The target was a bacterial heavy metal transport/detoxification protein, or one domain of it: MPSVTVKGMSCNHCKMSVTKAVAGVSGVKDVDVSLEKGEAAWTESAPVDVDAVKAAIRKAGFDVE

The starting binder was an antibody Fv with heavy and light variable domains: VH: QVQLVQSGAEVKKPGASVKVSCKASGYTFTGSFAHWVRQAPGQGLEWMGYIILKGRDIKYHQNFKDRVTMTRDTSISTAYMELSRLRSDDTAVYYCAREDEDLIYSGFPHYWGQGTTVTVSS VL: DIVMSQSPSSLSASVGDRVTITCKSSQSVLFYVSGKNQLAWYQQKPGKSPKLLIYWASTRESGVPDRFSGSGSGTDFTLTISSLQPEDFATYYCQQSLNGGTFGQGTKLEIK

Predicted starting complex, target first:
């Protein structure tokens, strides 16, 4: 499952914000955000541009590696 | 045009389980929350939890975490709530609720189902 | 868990009155990333599902009359109805969405 490392997620509503960001990227099907791992993972219904995923998460206010 | 249609009223005995369904129509994005909220006769709204319909995130209120299970089937736009080990004070109207497209992932329910009356009596 | 406390539990008022209802959370409901308070107000009439009135503490939902306004920040919030109308007699709830989605106990507004 493709994933990116997300920094700064300290609360439950952080998961909502990151989920919204990732789910809005073309080709993303299901999103799984883990506070413990500091990760956002997703499944794909079509090819996903990972740089678009990272950009969306940064726009939502979180650092991405 | 968004509608949430819930399954019909149920009468249960103490110790049983109930599973309520909530089918969405006119709602094109499946990635929002399904919230479950109940209201006992003459009482206020009691939030039970939510499930994200496009993912794996679930949050239960502490008062229900040992007895409630929330699931979904995104292929038929339907969310489910199951409450086990029923007791008489679980008698209530059970609502499903979802967010507006402009407020997706906000945690503020906007569209509400018609409610499902669950009566628990010996 | 974040506990929401409303005051008063009930009140009687006349058409044309100015009404205020308060809501206090056990913890701040300010989301530090957005700077928005995760606080909403709902109206519920007997036999009906709740209706969203105000979100983010002070933003009025589309179609909600101007006489409804919300204010406050952090832990203390107020719903104001500036000139009460006959259709406003209902029960009002606050709700937080920072951690879960818990509701206040409700405030019943009755005609005097």
């Amino acid at each position: 499952m493709p994933s990116v490392t997300v920094k700064g997620m300290s609360c439950n509503h952080c998961k909502m914000s990151v989920t919204k960001a990732v789910a809005g990227v073309s080709g993303v099907k299901d999103v799984d955000v883990s506070l413990e791992k500091g990760e956002a993972a997703w499944t794909e219904s079509a090819p996903v541009d990972v740089d678009a995923v990272k950009a969306a998460i940064r726009k939502a206010g979180f650092d991405v590696e | 045009q968004v509608q949430l249609v819930q399954s019909g009223a149920e009468v249960k005995k103490p110790g049983a389980s109930v599973k309520v369904s909530c089918k969405a129509s006119g709602y094109t994005f499946t990635g929002s929350f399904a919230h479950w909220v109940r209201q006992a006769p003459g009482q206020g709204l009691e939030w039970m939890g939510y499930i994200i319909l496009k993912g794996r995130d679930i949050k239960y209120h502490q008062n229900f975490k040992d007895r409630v299970t929330m699931t979904r089937d995104t292929s038929i736009s339907t969310a489910y709530m199951e409450l086990s080990r029923l007791r008489s004070d679980d008698t209530a109207v059970y609502y499903c609720a979802r967010e507006d497209e402009d407020l997706i992932y906000s945690g503020f329910p906007h569209y509400w189902g018609q409610g499902t009356t669950v009566t628990v009596s010996s | 868990d974040i506990v929401m406390s409303q005051s008063p539990s009930s009140l009687s008022a006349s058409v044309g009155d100015r009404v205020t209802i308060t809501c206090k959370s056990s913890q701040s409901v300010l989301f530090y990333v957005s700077g928005k308070n995760q606080l909403a107000w709902y109206q519920q009439k007997p036999g009906k599902s709740p209706k969203l009135l105000i979100y983010w503490a002070s933003t009025r939902e589309s179609g909600v009359p101007d006489r409804f306004s919300g204010s406050g920040s952090g832990t203390d919030f107020t719903l104001t109805i500036s000139s009460l109308q006959p259709e406003d007699f209902a029960t009002y709830y606050c709700q937080q969405s920072l951690n879960g989605g818990t509701f206040g106990q409700g405030t019943k507004l009755e005609i005097k």

The site centred on a target helix running from about N12 to A23, flanked by a strand at K29 to D32 and by loops carrying C11, G61 and F62. The light chain initially gathered around target H13 and C14. The heavy chain covered target K15, M16, T19 and K20 and reached across to the strand.

Numbering is sequential along each chain, and binder residues are marked heavy or light. All structures and binding effects described here were computed, and none was measured. Each variant was built on the best design so far, called the template, and compared with it.

## Heavy D57->N

The replacement evaluated was heavy D57->N, and it gave a looser predicted binder than the template. The aspartate, in CDR-H2, had formed a salt bridge with target K15. Asparagine has nearly the same shape but no charge, so loss of that pairing was a plausible cause, although the variant could not be placed reliably on the target.

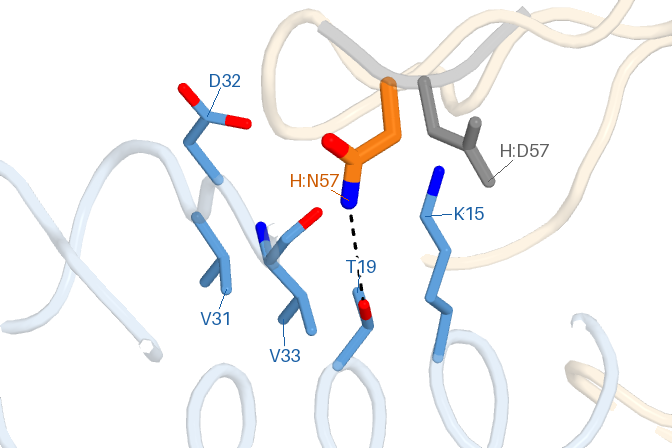
Heavy D57->N near target K15, T19 and D32, with the old side chain in gray, the new one in orange and target residues in blue. Dashes in these pictures mark polar contacts in a single prediction; the text counts only contacts that most of the models share.

## Light F31->L

Variant light F31->L, assessed against the target, showed a loss in predicted affinity. In CDR-L1, the phenylalanine had rested against target C11, H13, C14 and S17. The leucine variant's binding geometry was uncertain, but the result suggested that hydrophobicity alone could not substitute for a broad, flat ring.

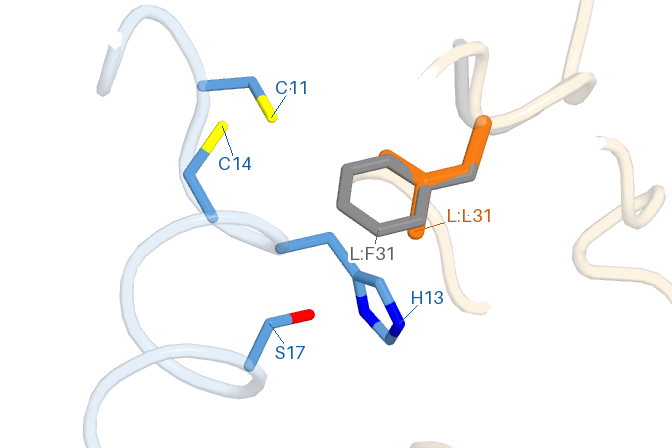
Light F31->L, laid onto the template's pose, beside target C11, H13, C14 and S17.

## Light F31->S

Light F31->S seemed to hurt binding in the prediction. No dependable model of the complex emerged, but a small, polar serine would probably leave bare much of the patch that phenylalanine had covered around target H13 and C14.

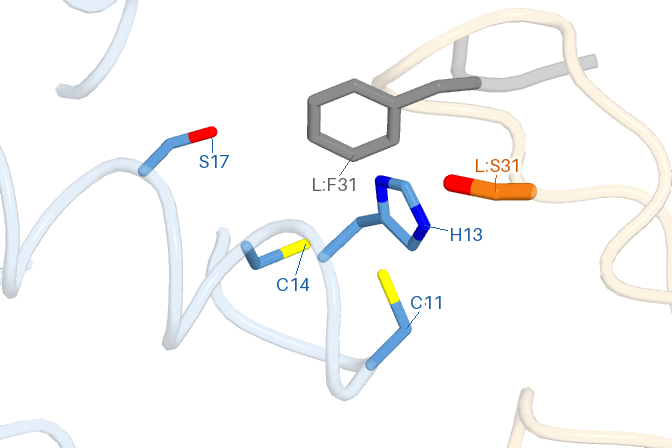
Light F31->S with target C11, H13, C14 and S17.

## Light Y32->F

If the binder carried light Y32->F, its complex was predicted to form about as readily. This CDR-L1 tyrosine had hydrogen-bonded to target S10 and the backbone of G8 while lying against C14. Phenylalanine, lacking the hydroxyl, kept only the C14 contact. The hydrogen bonds apparently added little, perhaps because water could satisfy the same groups. The template kept its tyrosine.

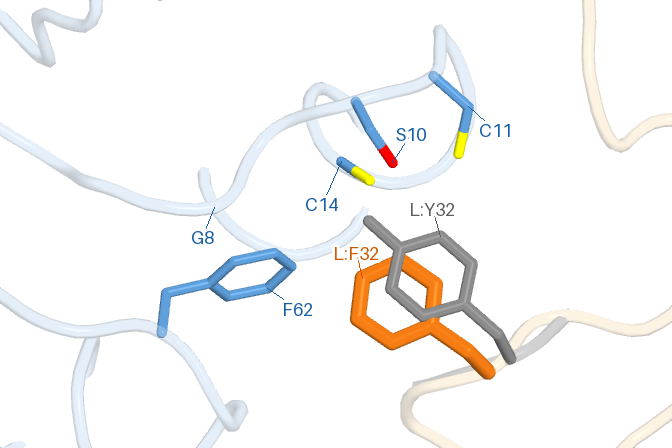
Light Y32->F near target G8, S10 and C14.

## Light Y32->K

Predicted binding after light Y32->K was about the same. Lysine gave up both the hydrogen bonds and the packing against target C14, and found no lasting contact of its own. Even the ring therefore appeared dispensable here, unlike that of neighbouring light F31. The replacement was not adopted.

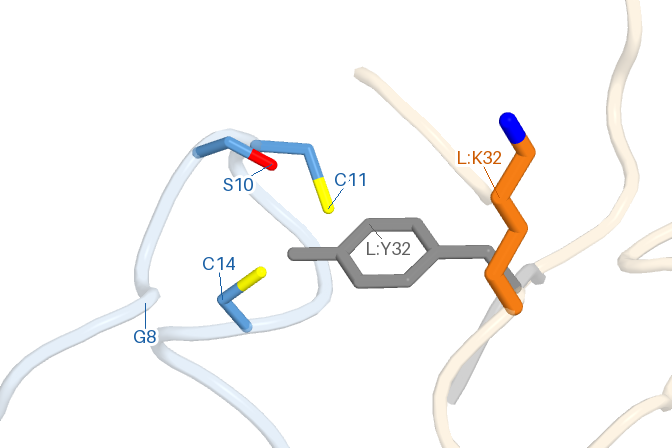
Light Y32->K with target G8, S10, C11 and C14.

## Heavy D57->W

With heavy D57->W, the binder was expected to hold the target less avidly. Tryptophan is bulky and neutral and cannot reproduce the salt bridge to target K15. Whether its size also mattered remained unclear, because the modelled arrangement was unreliable.

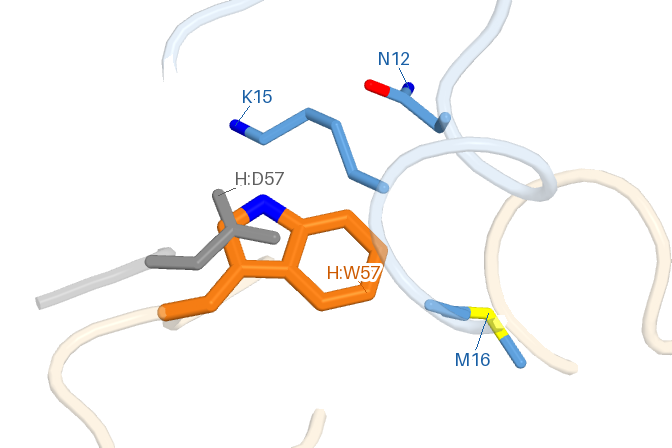
Heavy D57->W beside target N12, K15 and M16.

## Light F31->H

Evaluation of light F31->H gave a looser predicted binder than the template. Histidine retains a flat ring, but a smaller and more polar one, and its contacts could not be established. Taken with leucine and serine, it suggested that the patch around target C11, H13 and C14 preferred a side chain both aromatic and hydrophobic.

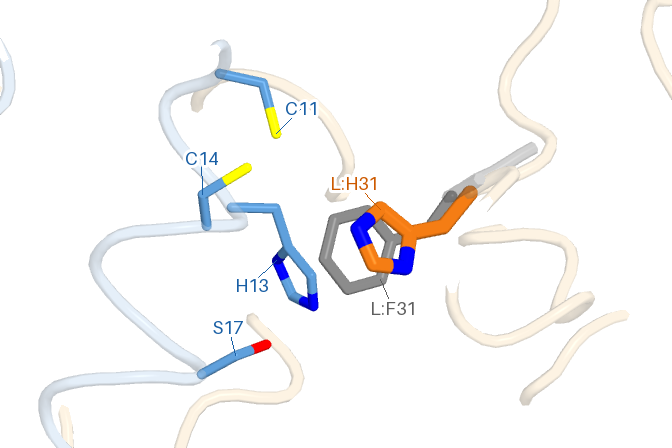
Light F31->H, superimposed on the template's pose, with target C11, H13, C14 and S17.

## Light V33->I

Variant light V33->I showed essentially no change in computed affinity. The CDR-L1 valine had touched target F62, and the longer isoleucine also reached G61. This wider contact with the loop brought no evident benefit, so the starting design remained the template.

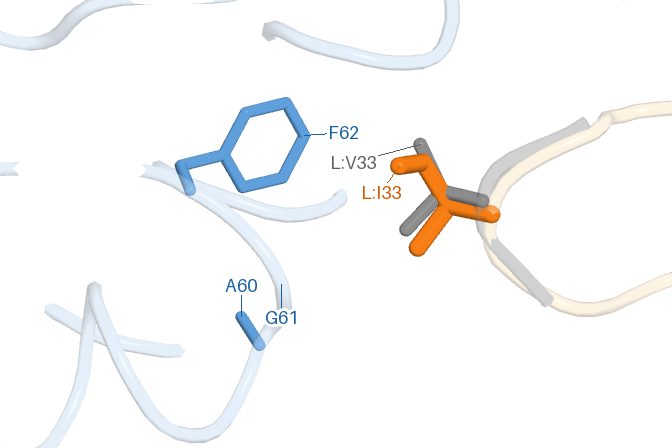
Light V33->I next to target A60, G61 and F62.

## Heavy F33->Y

Heavy F33->Y appeared to help predicted binding greatly, and the variant became the template. Both the old and the new ring, in CDR-H1, lay against target M16. Elsewhere, light Q38 gained a hydrogen bond to target H13 and light V33 reached target G61, while heavy K54 lost its hydrogen bond to the backbone of target V28. The added hydroxyl may have shifted how the Fv sat, but the local contacts did not explain so large a gain.

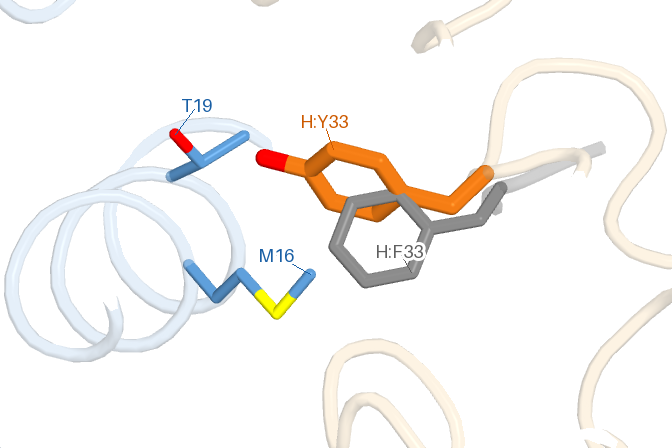
Heavy F33->Y beside target M16 and T19.

## Heavy Y105->G

When the binder underwent heavy Y105->G, its complex was predicted to form less readily. The CDR-H3 tyrosine had covered target M16, T19 and K20, whereas glycine only grazed H13, M16 and K20. A backbone hydrogen bond gained between heavy K54 and target V31 evidently did not make up for the lost packing on the helix.

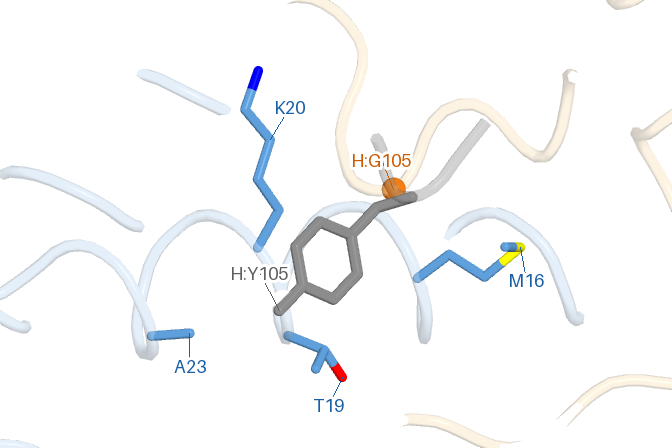
Heavy Y105->G with target M16, T19, K20 and A23.

## Heavy Y105->D

Modelled binding after heavy Y105->D was far weaker. Aspartate kept none of the tyrosine's contacts and formed no stable pair with target K20, despite their opposite charges. Light F31 also lost contact with target S17, while heavy D57 gained packing against target K15. Both replacements at heavy position 105 removed a ring from the helix, and an unpaired charge may have made this one costlier.

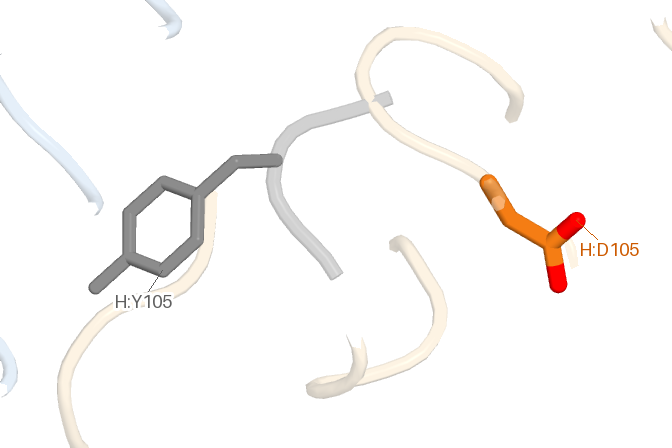
Heavy Y105->D, with the old binder laid onto the new pose and no target residue near enough to be drawn.

## Heavy I52->F

With heavy I52->F, the binder was predicted to engage the target more avidly, and the replacement was carried forward. In the template, this CDR-H2 isoleucine only brushed target T19. Phenylalanine reached target T19, K20, A23 and V31, probably filling space between helix and strand.

Heavy Y33 also gained contact with target K20, and heavy K54 made hydrogen bonds to the backbone of target V28 and V31. Heavy Y105, however, lost its packing on the helix, which suggested that its role depended on the residues around it.

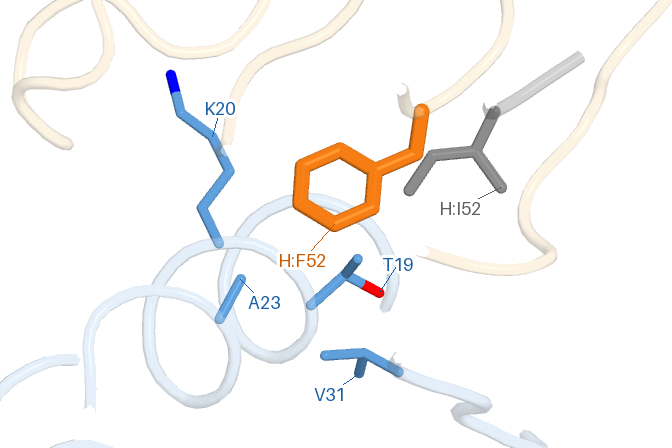
Heavy I52->F among target T19, K20, A23 and V31.

## Heavy E99->D

The replacement under evaluation was heavy E99->D, and it produced a tighter predicted binder, which became the template. Both acids formed a salt bridge from CDR-H3 to target K20. With aspartate, the backbone of heavy D102 also hydrogen-bonded to that lysine, and heavy L103 settled against target S17. Shortening the side chain by a methylene may have drawn the loop closer to the helix while preserving the charge pair.

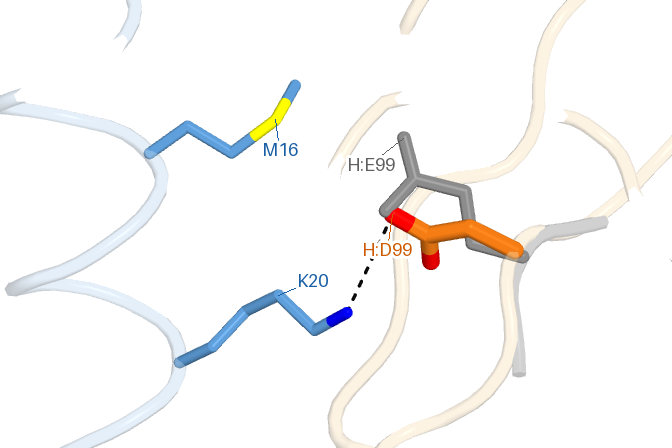
Heavy E99->D near target M16 and K20.

## Heavy Y33->F

Variant heavy Y33->F, which restored the starting residue, showed a loss in predicted affinity. Phenylalanine kept the contacts with target M16 and K20 and added T19, while heavy S106 lost contact with target M16. Tyrosine was thus preferred in two different backgrounds and was retained, although the contacts gave no clear account of what its hydroxyl contributed.

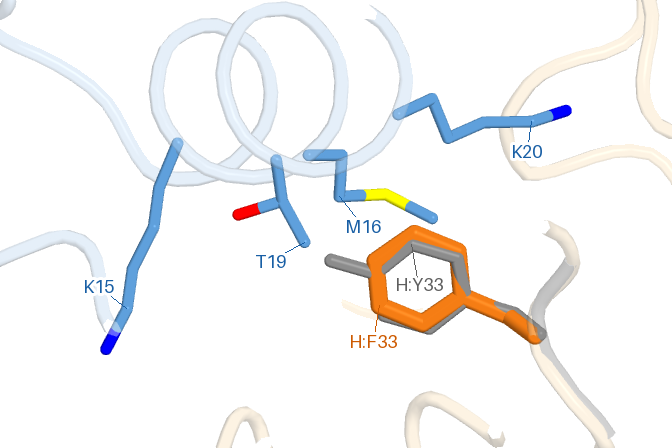
Heavy Y33->F with target K15, M16, T19 and K20.

## Heavy D57->Y

Heavy D57->Y seemed to hurt computed binding severely. Tyrosine lay against target K15 and M16 and hydrogen-bonded to N12, but the salt bridge to K15 was gone. Heavy Y33 exchanged its contact with target K20 for a hydrogen bond to the M16 backbone, and heavy R56 no longer packed against target D32. The new contacts apparently could not offset the missing charge and the disturbance nearby.

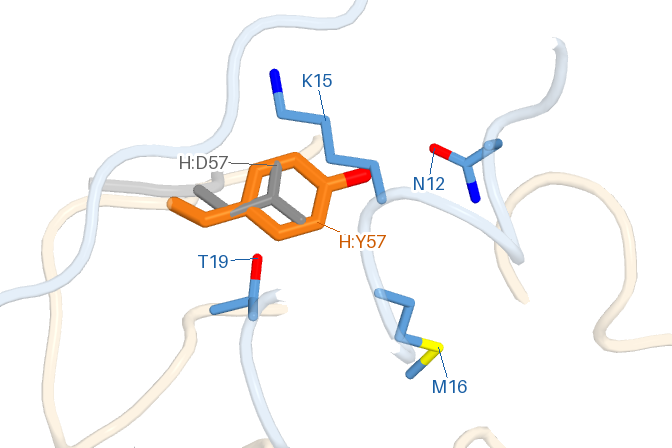
Heavy D57->Y beside target N12, K15, M16 and T19.

## Heavy D57->V

If the binder carried heavy D57->V, its complex was expected to form less readily. Valine touched target K15 and T19 but could not form the salt bridge. Heavy Y33 gained contact with target T19 and a hydrogen bond to the M16 backbone, while heavy S106 lost its packing against target M16. Neutral replacements of very different shapes had all fared worse at heavy position 57, pointing to charge as the feature that mattered.

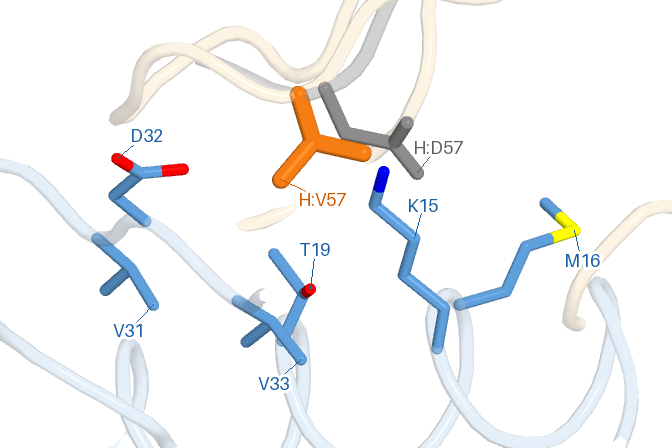
Heavy D57->V near target K15, M16, T19 and V31.

## The resulting design

The best design combined heavy F33->Y + heavy I52->F + heavy E99->D and was predicted to bind far better than the start. Its sequence was: VH: QVQLVQSGAEVKKPGASVKVSCKASGYTFTGSYAHWVRQAPGQGLEWMGYIFLKGRDIKYHQNFKDRVTMTRDTSISTAYMELSRLRSDDTAVYYCARDDEDLIYSGFPHYWGQGTTVTVSS VL: DIVMSQSPSSLSASVGDRVTITCKSSQSVLFYVSGKNQLAWYQQKPGKSPKLLIYWASTRESGVPDRFSGSGSGTDFTLTISSLQPEDFATYYCQQSLNGGTFGQGTKLEIK

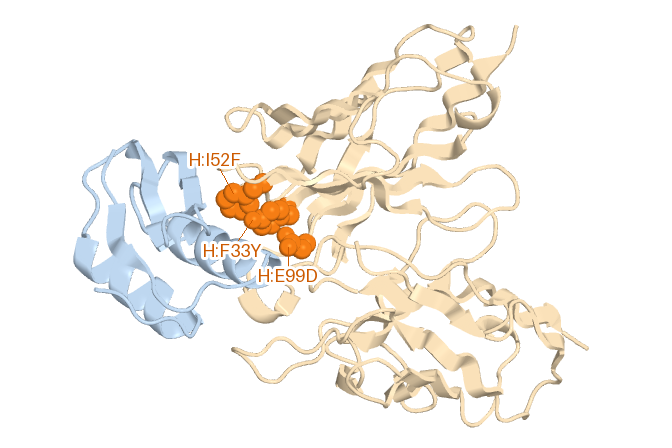
The whole final complex, with the target in pale blue, the binder in pale orange and the side chains that differ from the start as orange spheres.

## What the predictions favored

The predictions favored acidic partners for the two lysines of the target helix: heavy D57 for target K15, and heavy D99, in preference to the longer glutamate, for target K20. In the final model, that second lysine also bonded to heavy S106 and the backbones of heavy D100 and D102. Heavy K54, R56 and R72 held the target strand through backbone hydrogen bonds or salt bridges, although these positions were not varied.

Aromatic packing was favored at three places: tyrosine at heavy 33 over target M16 and K20, phenylalanine at heavy 52 between helix and strand, and phenylalanine at light 31 against target C11, H13 and C14. Light positions 32 and 33 tolerated the replacements tried without benefiting from them.

The changes to avoid were neutralizing heavy D57, removing the hydroxyl of heavy Y33, and making light F31 aliphatic, small or polar. Glycine and especially aspartate were also disfavored at heavy 105, at least while its tyrosine lay on the helix. Additional contacts alone were a poor guide to predicted affinity, particularly when they came at the expense of the salt bridge to target K15.